Designing a nanobody against a rhodanese-like protein

The target is the rhodanese-like domain-containing protein from the Rickettsiales endosymbiont of Stachyamoeba lipophora.

Target sequence: MYKILNRGDFVNNLHAQGDASCERIDNSVLSIEAFSKLQSDSKAILLDVRTQEEWQTIGSPDLSSISRQAVKISWRRSPDMEINPHFLDEIMHILNSKQPTIYVMCRSGARSFQASEFLKHHGFNAINIMDGFEGSTKGQGWKNSNLPWGL

Starting nanobody, numbered sequentially: QVQLQESGGGLVQAGGSLRLSCAASGTGFNIIAMGWYRQAPGKERELVASISSSGIPNYADSVKGRFTISRDNAKNTVYLQMNSLKPEDTAVYYCAVLLLPGRGGPGVLRYWGQGTQVTVSS

In silico complex, binder last:
């Protein structure tokens, strides 16, 4: 009997749908949970995978109260919204061989889900923030939860 | 939808070499990463090597300098050249493919191969 990490993994592969992949990722967190985890783990990082335009016009998390900065690396680049071909090497450069827990955030959790699964495929400990910066059906989001942020 | 064909496993003496390959076939998908994981008896599955669609590799520390991952994008095939094999490398090796659904929709799909046994005798 070979070890199946999860029977859902096998079923999800066979059915090949994004919703099934989301259900498989049971270590996703809300933005309020992610901030709490960042407070308690000084080595963890927040990875904001939105576009530069979003950072400039909507704002971004402000982690200065816990002596950190969000790492900002786009998963998809405007205007085409194609996958950033340098995403992996940009992240590896910032991490400099360290293996922190990476909390991944976008606007509403969809891009960050893709980015976190990509990072996990490459061996990183990545956790999706499922309600993002601005919220989703799963939660209020970083901004609306009164977590620290700014322009 | 996606079919994975693995090859290259087997029995080899310590210090020897093996080359694994895994070809992905199918339509309507965008492969963004491919890689190899392994699982020894009684242990959890672990990354061996991965490679992005742009050709950026990442390696487990235990295999750096001995293993080389590469891909042929035209054939959607990933290769793992394993040199200087050690008994500790004995495991079932699994091809893994990560892809996006078409038209940029949300979600991600992961496919695993059936695994190929690599046995390194002392």
């Amino acid at each position: 009997m070979y070890k199946i990490l999860n029977r859902g993994d096998f079923v999800n592969n066979l059915h090949a749908q994004g919703d099934a992949s989301c259900e498989r990722i049971d270590n996703s967190v809300l933005s309020i949970e992610a901030f709490s985890k960042l407070q308690s783990d000084s080595k963890a990082i927040l990875l904001d995978v939105r576009t530069q335009e979003e950072w400039q016009t909507i704002g971004s998390p402000d982690l200065s109260s816990i002596s950190r900065q969000a790492v900002k690396i786009s998963w998809r680049r405007s205007p085409d919204m194609e996958i950033n071909p340098h995403f992996l090497d940009e992240i590896m450069h910032i991490l400099n061989s360290k293996q922190p827990t990476i909390y991944v955030m976008c606007r509403s959790g969809a891009r960050s889900f893709q980015a976190s699964e990509f990072l996990k495929h490459h061996g990183f400990n990545a956790i999706n923030i499922m309600d993002g910066f601005e919220g989703s059906t799963k939660g209020q989001g970083w901004k609306n939860s009164n977590l620290p942020w700014g322009l | 939808q996606v079919q994975l064909q693995e090859s290259g496993g087997g029995l080899v003496q310590a210090g020897g070499s093996l080359r694994l390959s895994c070809a992905a076939s199918g339509t309507g998908f965008n492969i963004i990463a491919m890689g190899w994981y392994r699982q020894a008896p009684g242990k959890e599955r672990e990354l061996v090597a991965s490679i992005s669609s742009s050709g950026i590799p990442n390696y487990a520390d235990s295999v750096k300098g001995r293993f080389t991952i590469s891909r042929d994008n035209a054939k959607n095939t990933v290769y793992l050249q394993m040199n200087s094999l050690k008994p500790e490398d004995t495991a079932v090796y699994y091809c893994a493919v990560l892809l996006l659904p078409g038209r940029g929709g949300p979600g991600v799909l992961r496919y695993w191969g059936q695994g190929t046994q690599v046995t390194v005798s002392s």

All structures and outcomes here are computed predictions, untested by experiment.

1. Q: In the starting binder, CDR2's I56 rests against target L88 and D89, A96 grazes target H121, and G102 and L109 make no lasting contact. Which direction does predicted binding move with I56S+A96T+G102R+L109R?
A: Sharply upward, making this the current lead. S56 hydrogen-bonds to target D89 and T96 settles against H121, while neither new arginine engages. A hydroxyl plausibly suits the acidic D89 better than a hydrocarbon does, though the mutations share the credit.

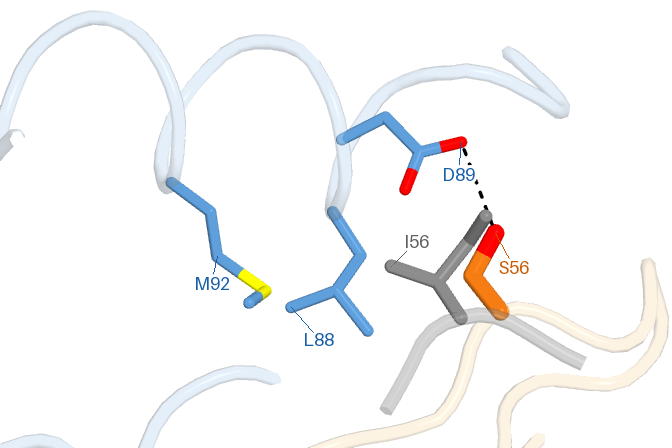
I56S beside target L88, D89 and M92, with the old side chain gray, the new one orange and target residues blue. Throughout, dashed lines are the polar contacts of just the one model drawn; a bond that most other predictions lack is treated as absent in the text.

2. Q: In CDR3, L100 lies against target I83 and Q114, and G107's backbone hydrogen-bonds to Q114. Is the modelled effect of L100I+G107I on affinity positive, negative, or null?
A: Negative. Both isoleucines only brush the target, and that hydrogen bond disappears. Branching close to the backbone may keep the loop from fitting against Q114.

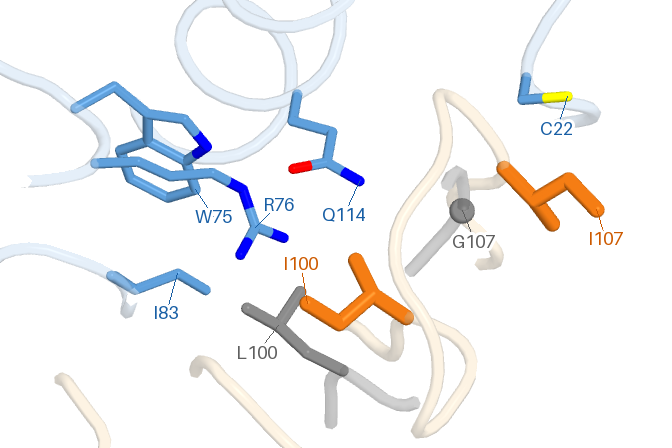
L100I+G107I with target W75, R76, I83 and Q114.

3. Q: Binder I51 skims target H122, and R110 leans on target H121. How's predicted binding affected by I51L+R110L?
A: Very negatively, with no reliable placement of the binder. I51's faint contact explains little, but this position usually faces a nanobody's core, so its shape may matter for supporting CDR2.

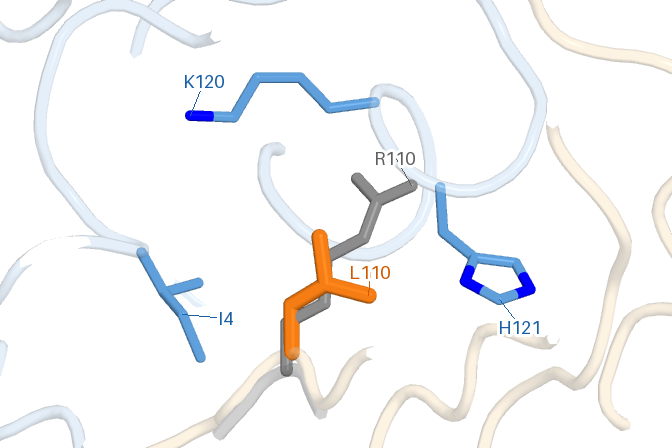
R110L, overlaid on the lead's pose, near target K120 and H121.

4. Q: Binder L98 nestles among target E117, F118 and H121, with R110 also against H121. After L98R+R110S, how well is this binder expected to bind?
A: Probably far less well than before, and its position becomes uncertain. Despite the nearby glutamate, a long, charged arginine may fit poorly where leucine covers aromatic rings.

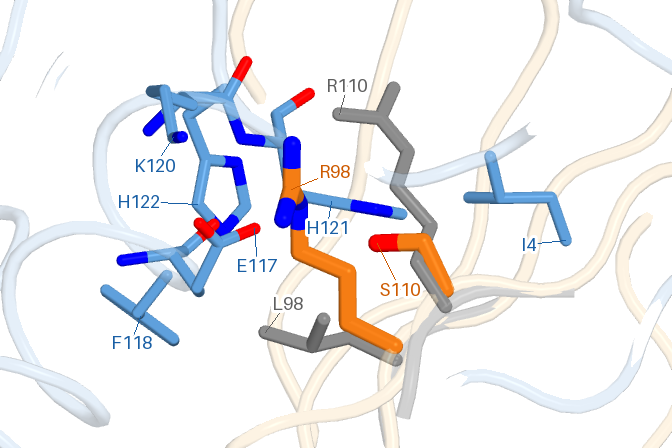
L98R+R110S, overlaid on the lead's pose, near target E117, F118 and H121.

5. Q: CDR1's I32 sits against target W75 and F118, while I51 hardly reaches target H122. Does I32S+I51W reduce predicted binding?
A: Yes, greatly. S32 loses touch with the target, and W51 only skims H121 and H122. The binder shifts, gaining backbone hydrogen bonds at target L88 and D89 but losing one at P85. Serine is probably too small to cover the aromatic patch, and tryptophan may crowd the nanobody's core.

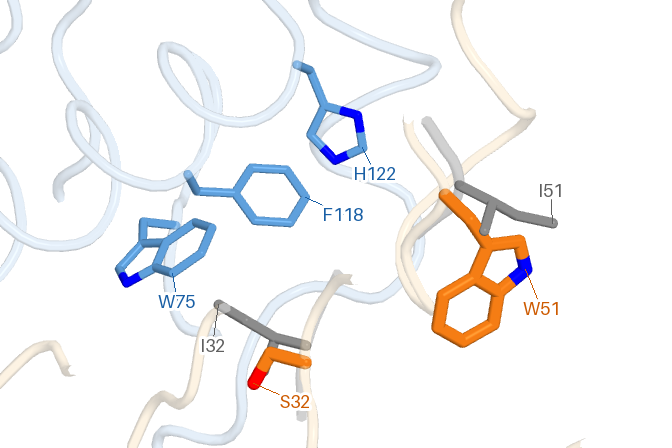
I32S+I51W with target W75, F118 and H122.

6. Q: Binder N58 touches target M92 and hydrogen-bonds to the backbone of H122, a residue that binder I51 just brushes. Where does I51V+N58G stand relative to the current lead in predicted binding?
A: Far behind. V51 keeps its faint contact, but G58 holds nothing. Removing the amide that grips the target's backbone is a likely cost, though V51 may contribute.

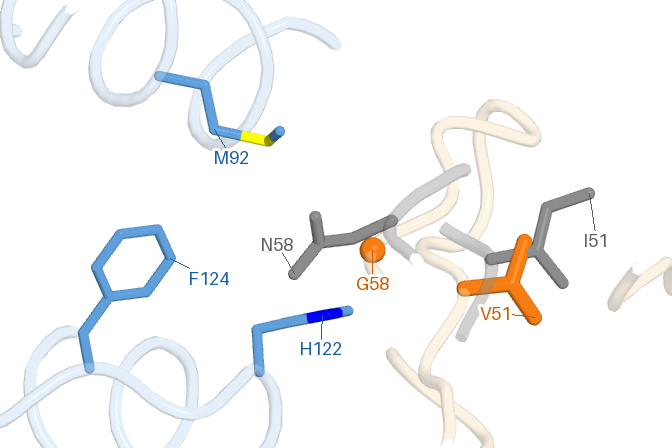
I51V+N58G with target M92, H122 and F124.

7. Q: Binder I32 contacts target W75 and F118, A33 contacts F118 and H121, and P106 grazes Q114. Which direction does modelled binding move with I32L+A33S+P106G?
A: Upward, and this becomes the current lead. L32 touches only lightly, but S33 hydrogen-bonds to target H121 and rests on H122, while G106's backbone bonds to Q114. Binder T96 also gains a hydrogen bond to H121, although L100 loses its contacts. Small hydroxyls seem to suit the histidines, and glycine may let the loop approach Q114.

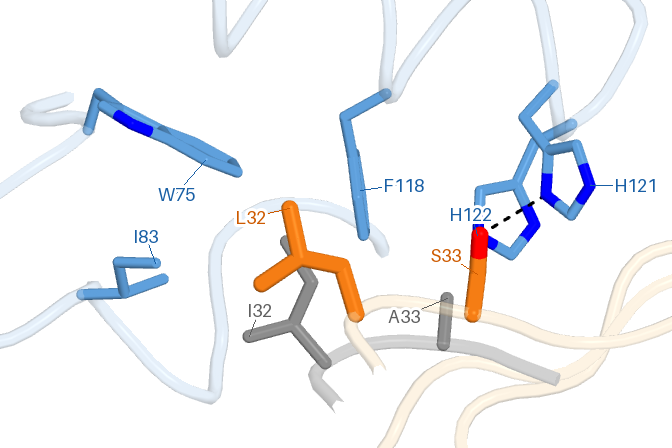
I32L+A33S with target W75, I83, F118, H121 and H122.

8. Q: Binder S33 engages target H121 and H122, which V97 and I51 respectively skim. R110 now forms a salt bridge with target E117 and touches H121. Is the predicted effect of S33F+I51H+V97T+R110H positive, negative, or null?
A: Strongly negative, leaving no credible binding arrangement. Phenylalanine cannot make serine's hydrogen bond and may crowd the histidines, but any of these mutations could be responsible.

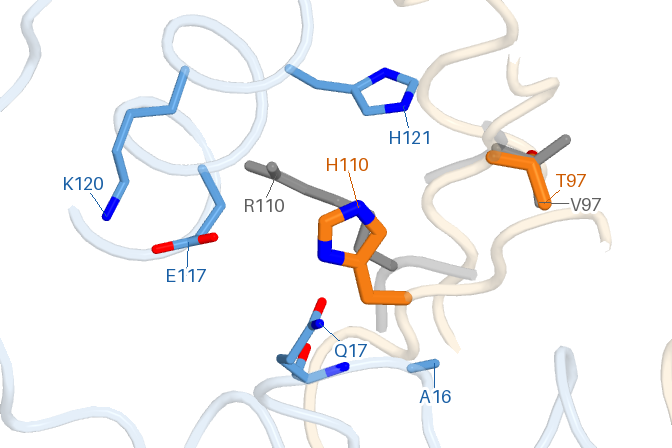
V97T+R110H, overlaid on the lead's pose, near target E117, K120 and H121.

9. Q: Binder P57 lightly touches target M92, and R110 pairs with target E117 while leaning on H121. How's computed binding affected by P57A+R110T?
A: Positively, so this takes over as the current lead. A57 and T110 make only glancing contacts, while the binder shifts to bring L32 against target I83 and L98 against E117. The salt bridge appears dispensable, but the contacts do not clearly explain the gain.

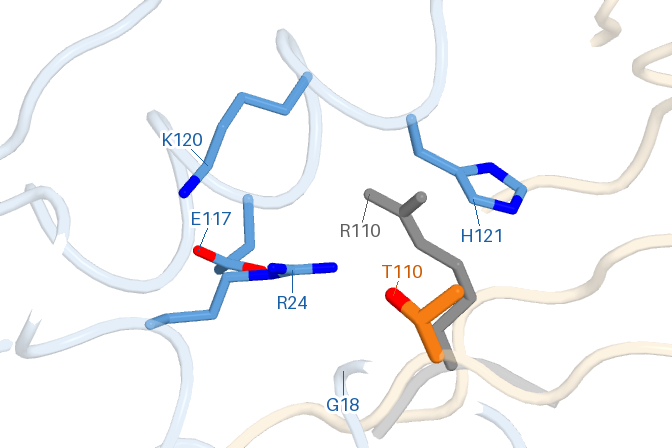
R110T with target E117, K120 and H121.

10. Q: Binder S33 hydrogen-bonds to target H121 and lies against H122, which binder I51 scarcely meets. After S33Q+I51D, how well is the binder predicted to bind?
A: Probably much less well than before, with no dependable docking position. Glutamine is polar but may be too long here, and aspartate at 51 would probably bury a charge.

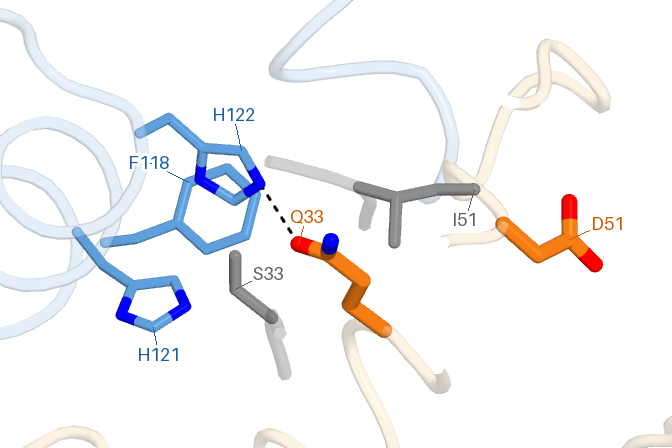
S33Q+I51D, overlaid on the lead's pose, near target F118, H121 and H122.

11. Q: Binder L32 contacts target I83, S50 hydrogen-bonds to H122, S56 hydrogen-bonds to D89, and V108 rests on F113, Q114 and E117. Does L32Y+S50Q+S56M+V108F reduce expected binding?
A: Yes, it does, and the binder docks differently. Y32 bonds to the target backbone at P85 and L88, and F108 reaches W75, E117 and F118. Q50 and M56 still touch the target but lose the serines' hydrogen bonds. The larger side chains may not fit the earlier arrangement.

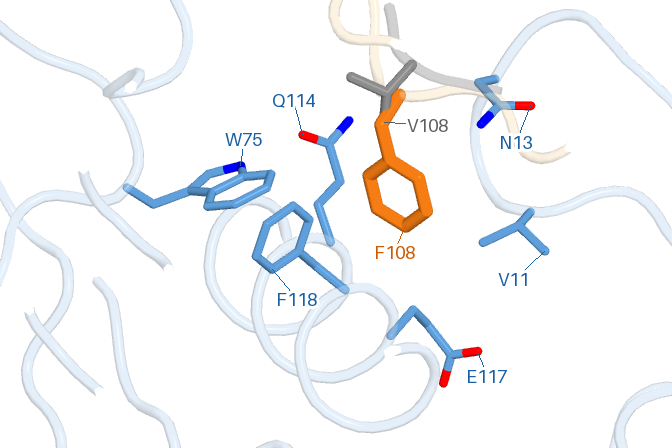
V108F, with the old binder overlaid on the new pose, near target W75, Q114, E117 and F118.

12. Q: Binder S54 hydrogen-bonds to target P85's backbone and S56 to D89. L98 contacts target E117, F118 and H121, while R103 has no regular partner. Where does S54I+S56V+L98P+R103K stand against the current lead in predicted binding?
A: Behind it. I54 lies against target P85 and H86, and V56 against L88 and D89, but both hydrogen bonds vanish. P98 keeps only H121, and K103 stays unengaged. Hydrophobic contact seems a poor substitute for these hydroxyls, though proline may also cost something.

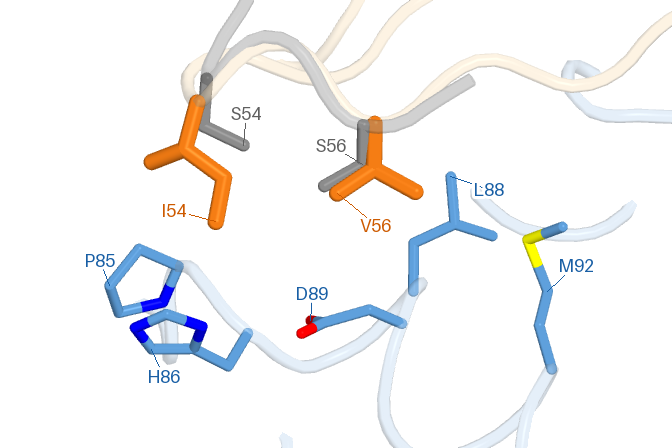
S54I+S56V with target P85, H86, L88 and D89.

13. Q: In CDR3, G105 has no stable contact, V108 meets target F113, Q114 and E117, T110 brushes E117 and H121, and Y111 grazes N12. Which direction does predicted binding move with G105N+V108M+T110Q+Y111V?
A: Steeply downward. Q110 reaches target H121, but M108 loses F113, and N105 and V111 offer little. The hydrogen bonds from binder T96 to H121 and G106 to Q114 also break, suggesting that the whole loop sits less well.

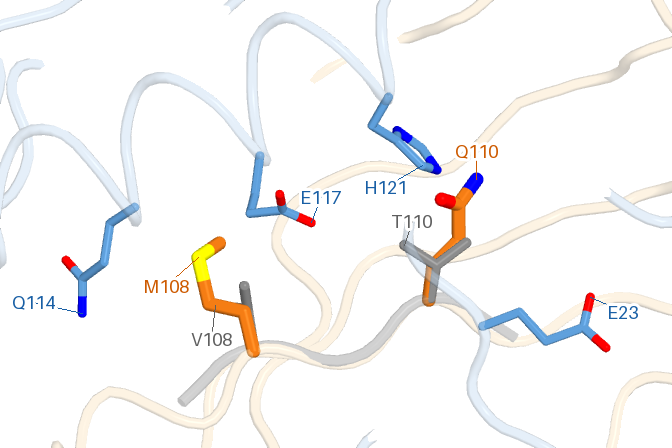
V108M+T110Q, with the old binder overlaid on the new pose, near target Q114, E117 and H121.

14. Q: Binder T96 hydrogen-bonds to target H121, L98 covers E117, F118 and H121, I51 skims H122, and G104 makes no lasting contact. Is the modelled effect of I51Q+T96D+L98V+G104D positive, negative, or null?
A: Heavily negative, and the binder cannot be placed reliably. Valine shortens a central hydrophobic side chain, while Q51 and D96 put polarity or charge into probably sheltered spots. Their effects cannot be separated.

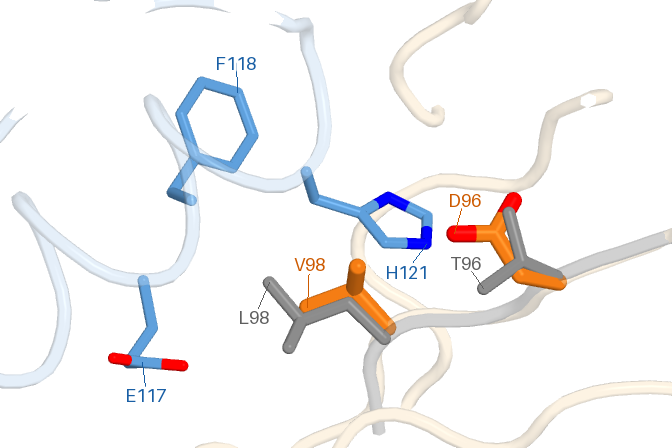
T96D+L98V, overlaid on the lead's pose, near target E117, F118 and H121.

15. Q: Binder L98 sits against target E117, F118 and H121, while G104 and G107 have no steady partners. How's predicted binding affected by L98R+G104K+G107L?
A: Very negatively, with no convincing complex. As in design 4, arginine may be ill suited to the aromatic surface, and replacing the glycines could also restrict CDR3's shape.

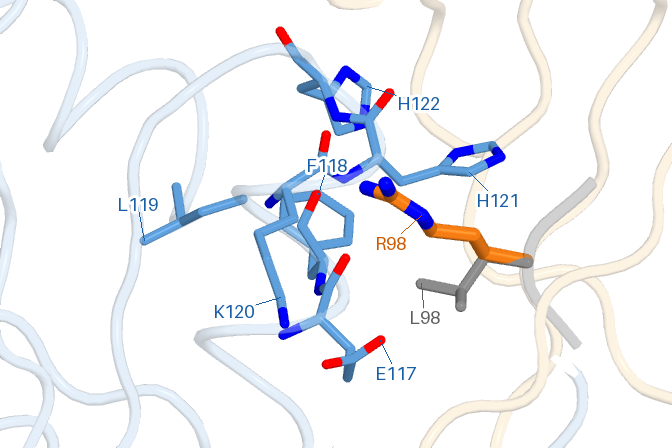
L98R, overlaid on the lead's pose, near target E117, F118 and H121.

The best overall is design 9, which carries the mutations of designs 1, 7 and 9. It has a confidently modelled interface and is predicted to bind far better than the start.

Final sequence: QVQLQESGGGLVQAGGSLRLSCAASGTGFNILSMGWYRQAPGKERELVASISSSGSANYADSVKGRFTISRDNAKNTVYLQMNSLKPEDTAVYYCTVLLLPRRGGGGVRTYWGQGTQVTVSS

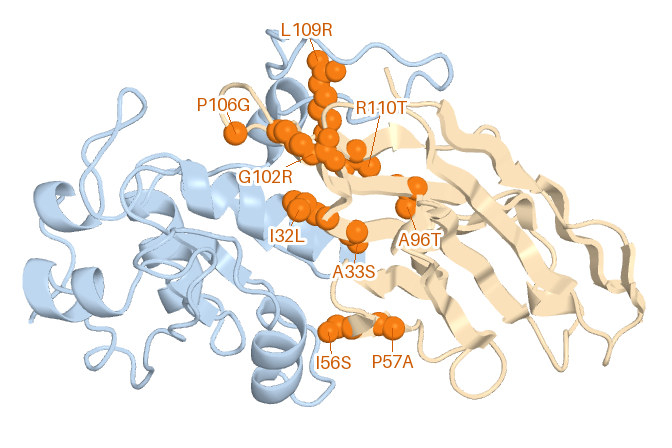
The final complex, with the target pale blue, the binder pale orange and side chains that differ from the start as orange spheres.

What does this target want? The predictions favor small hydroxyl side chains at binder 33, 50 and 96 around target H121 and H122, with binder Y37 and N58 hydrogen-bonding to the neighboring backbone. They also favor serines at binder 54 and 56, facing target P85 and D89. Moderately sized hydrophobic residues complete the interface: binder L98 over target F118 and H121, V108 by F113, and L32 by I83. Glycine at binder 106 offers its backbone to target Q114, and position 110 needs no positive charge.

The predictions disfavor bulk at binder 33, swapping the CDR2 serines for larger groups, removing N58's side chain, and replacing L98 or I51. Every design that changes I51 is predicted to bind far worse, although it hardly touches the target. Since no mutation is tested alone, each of these preferences remains an inference.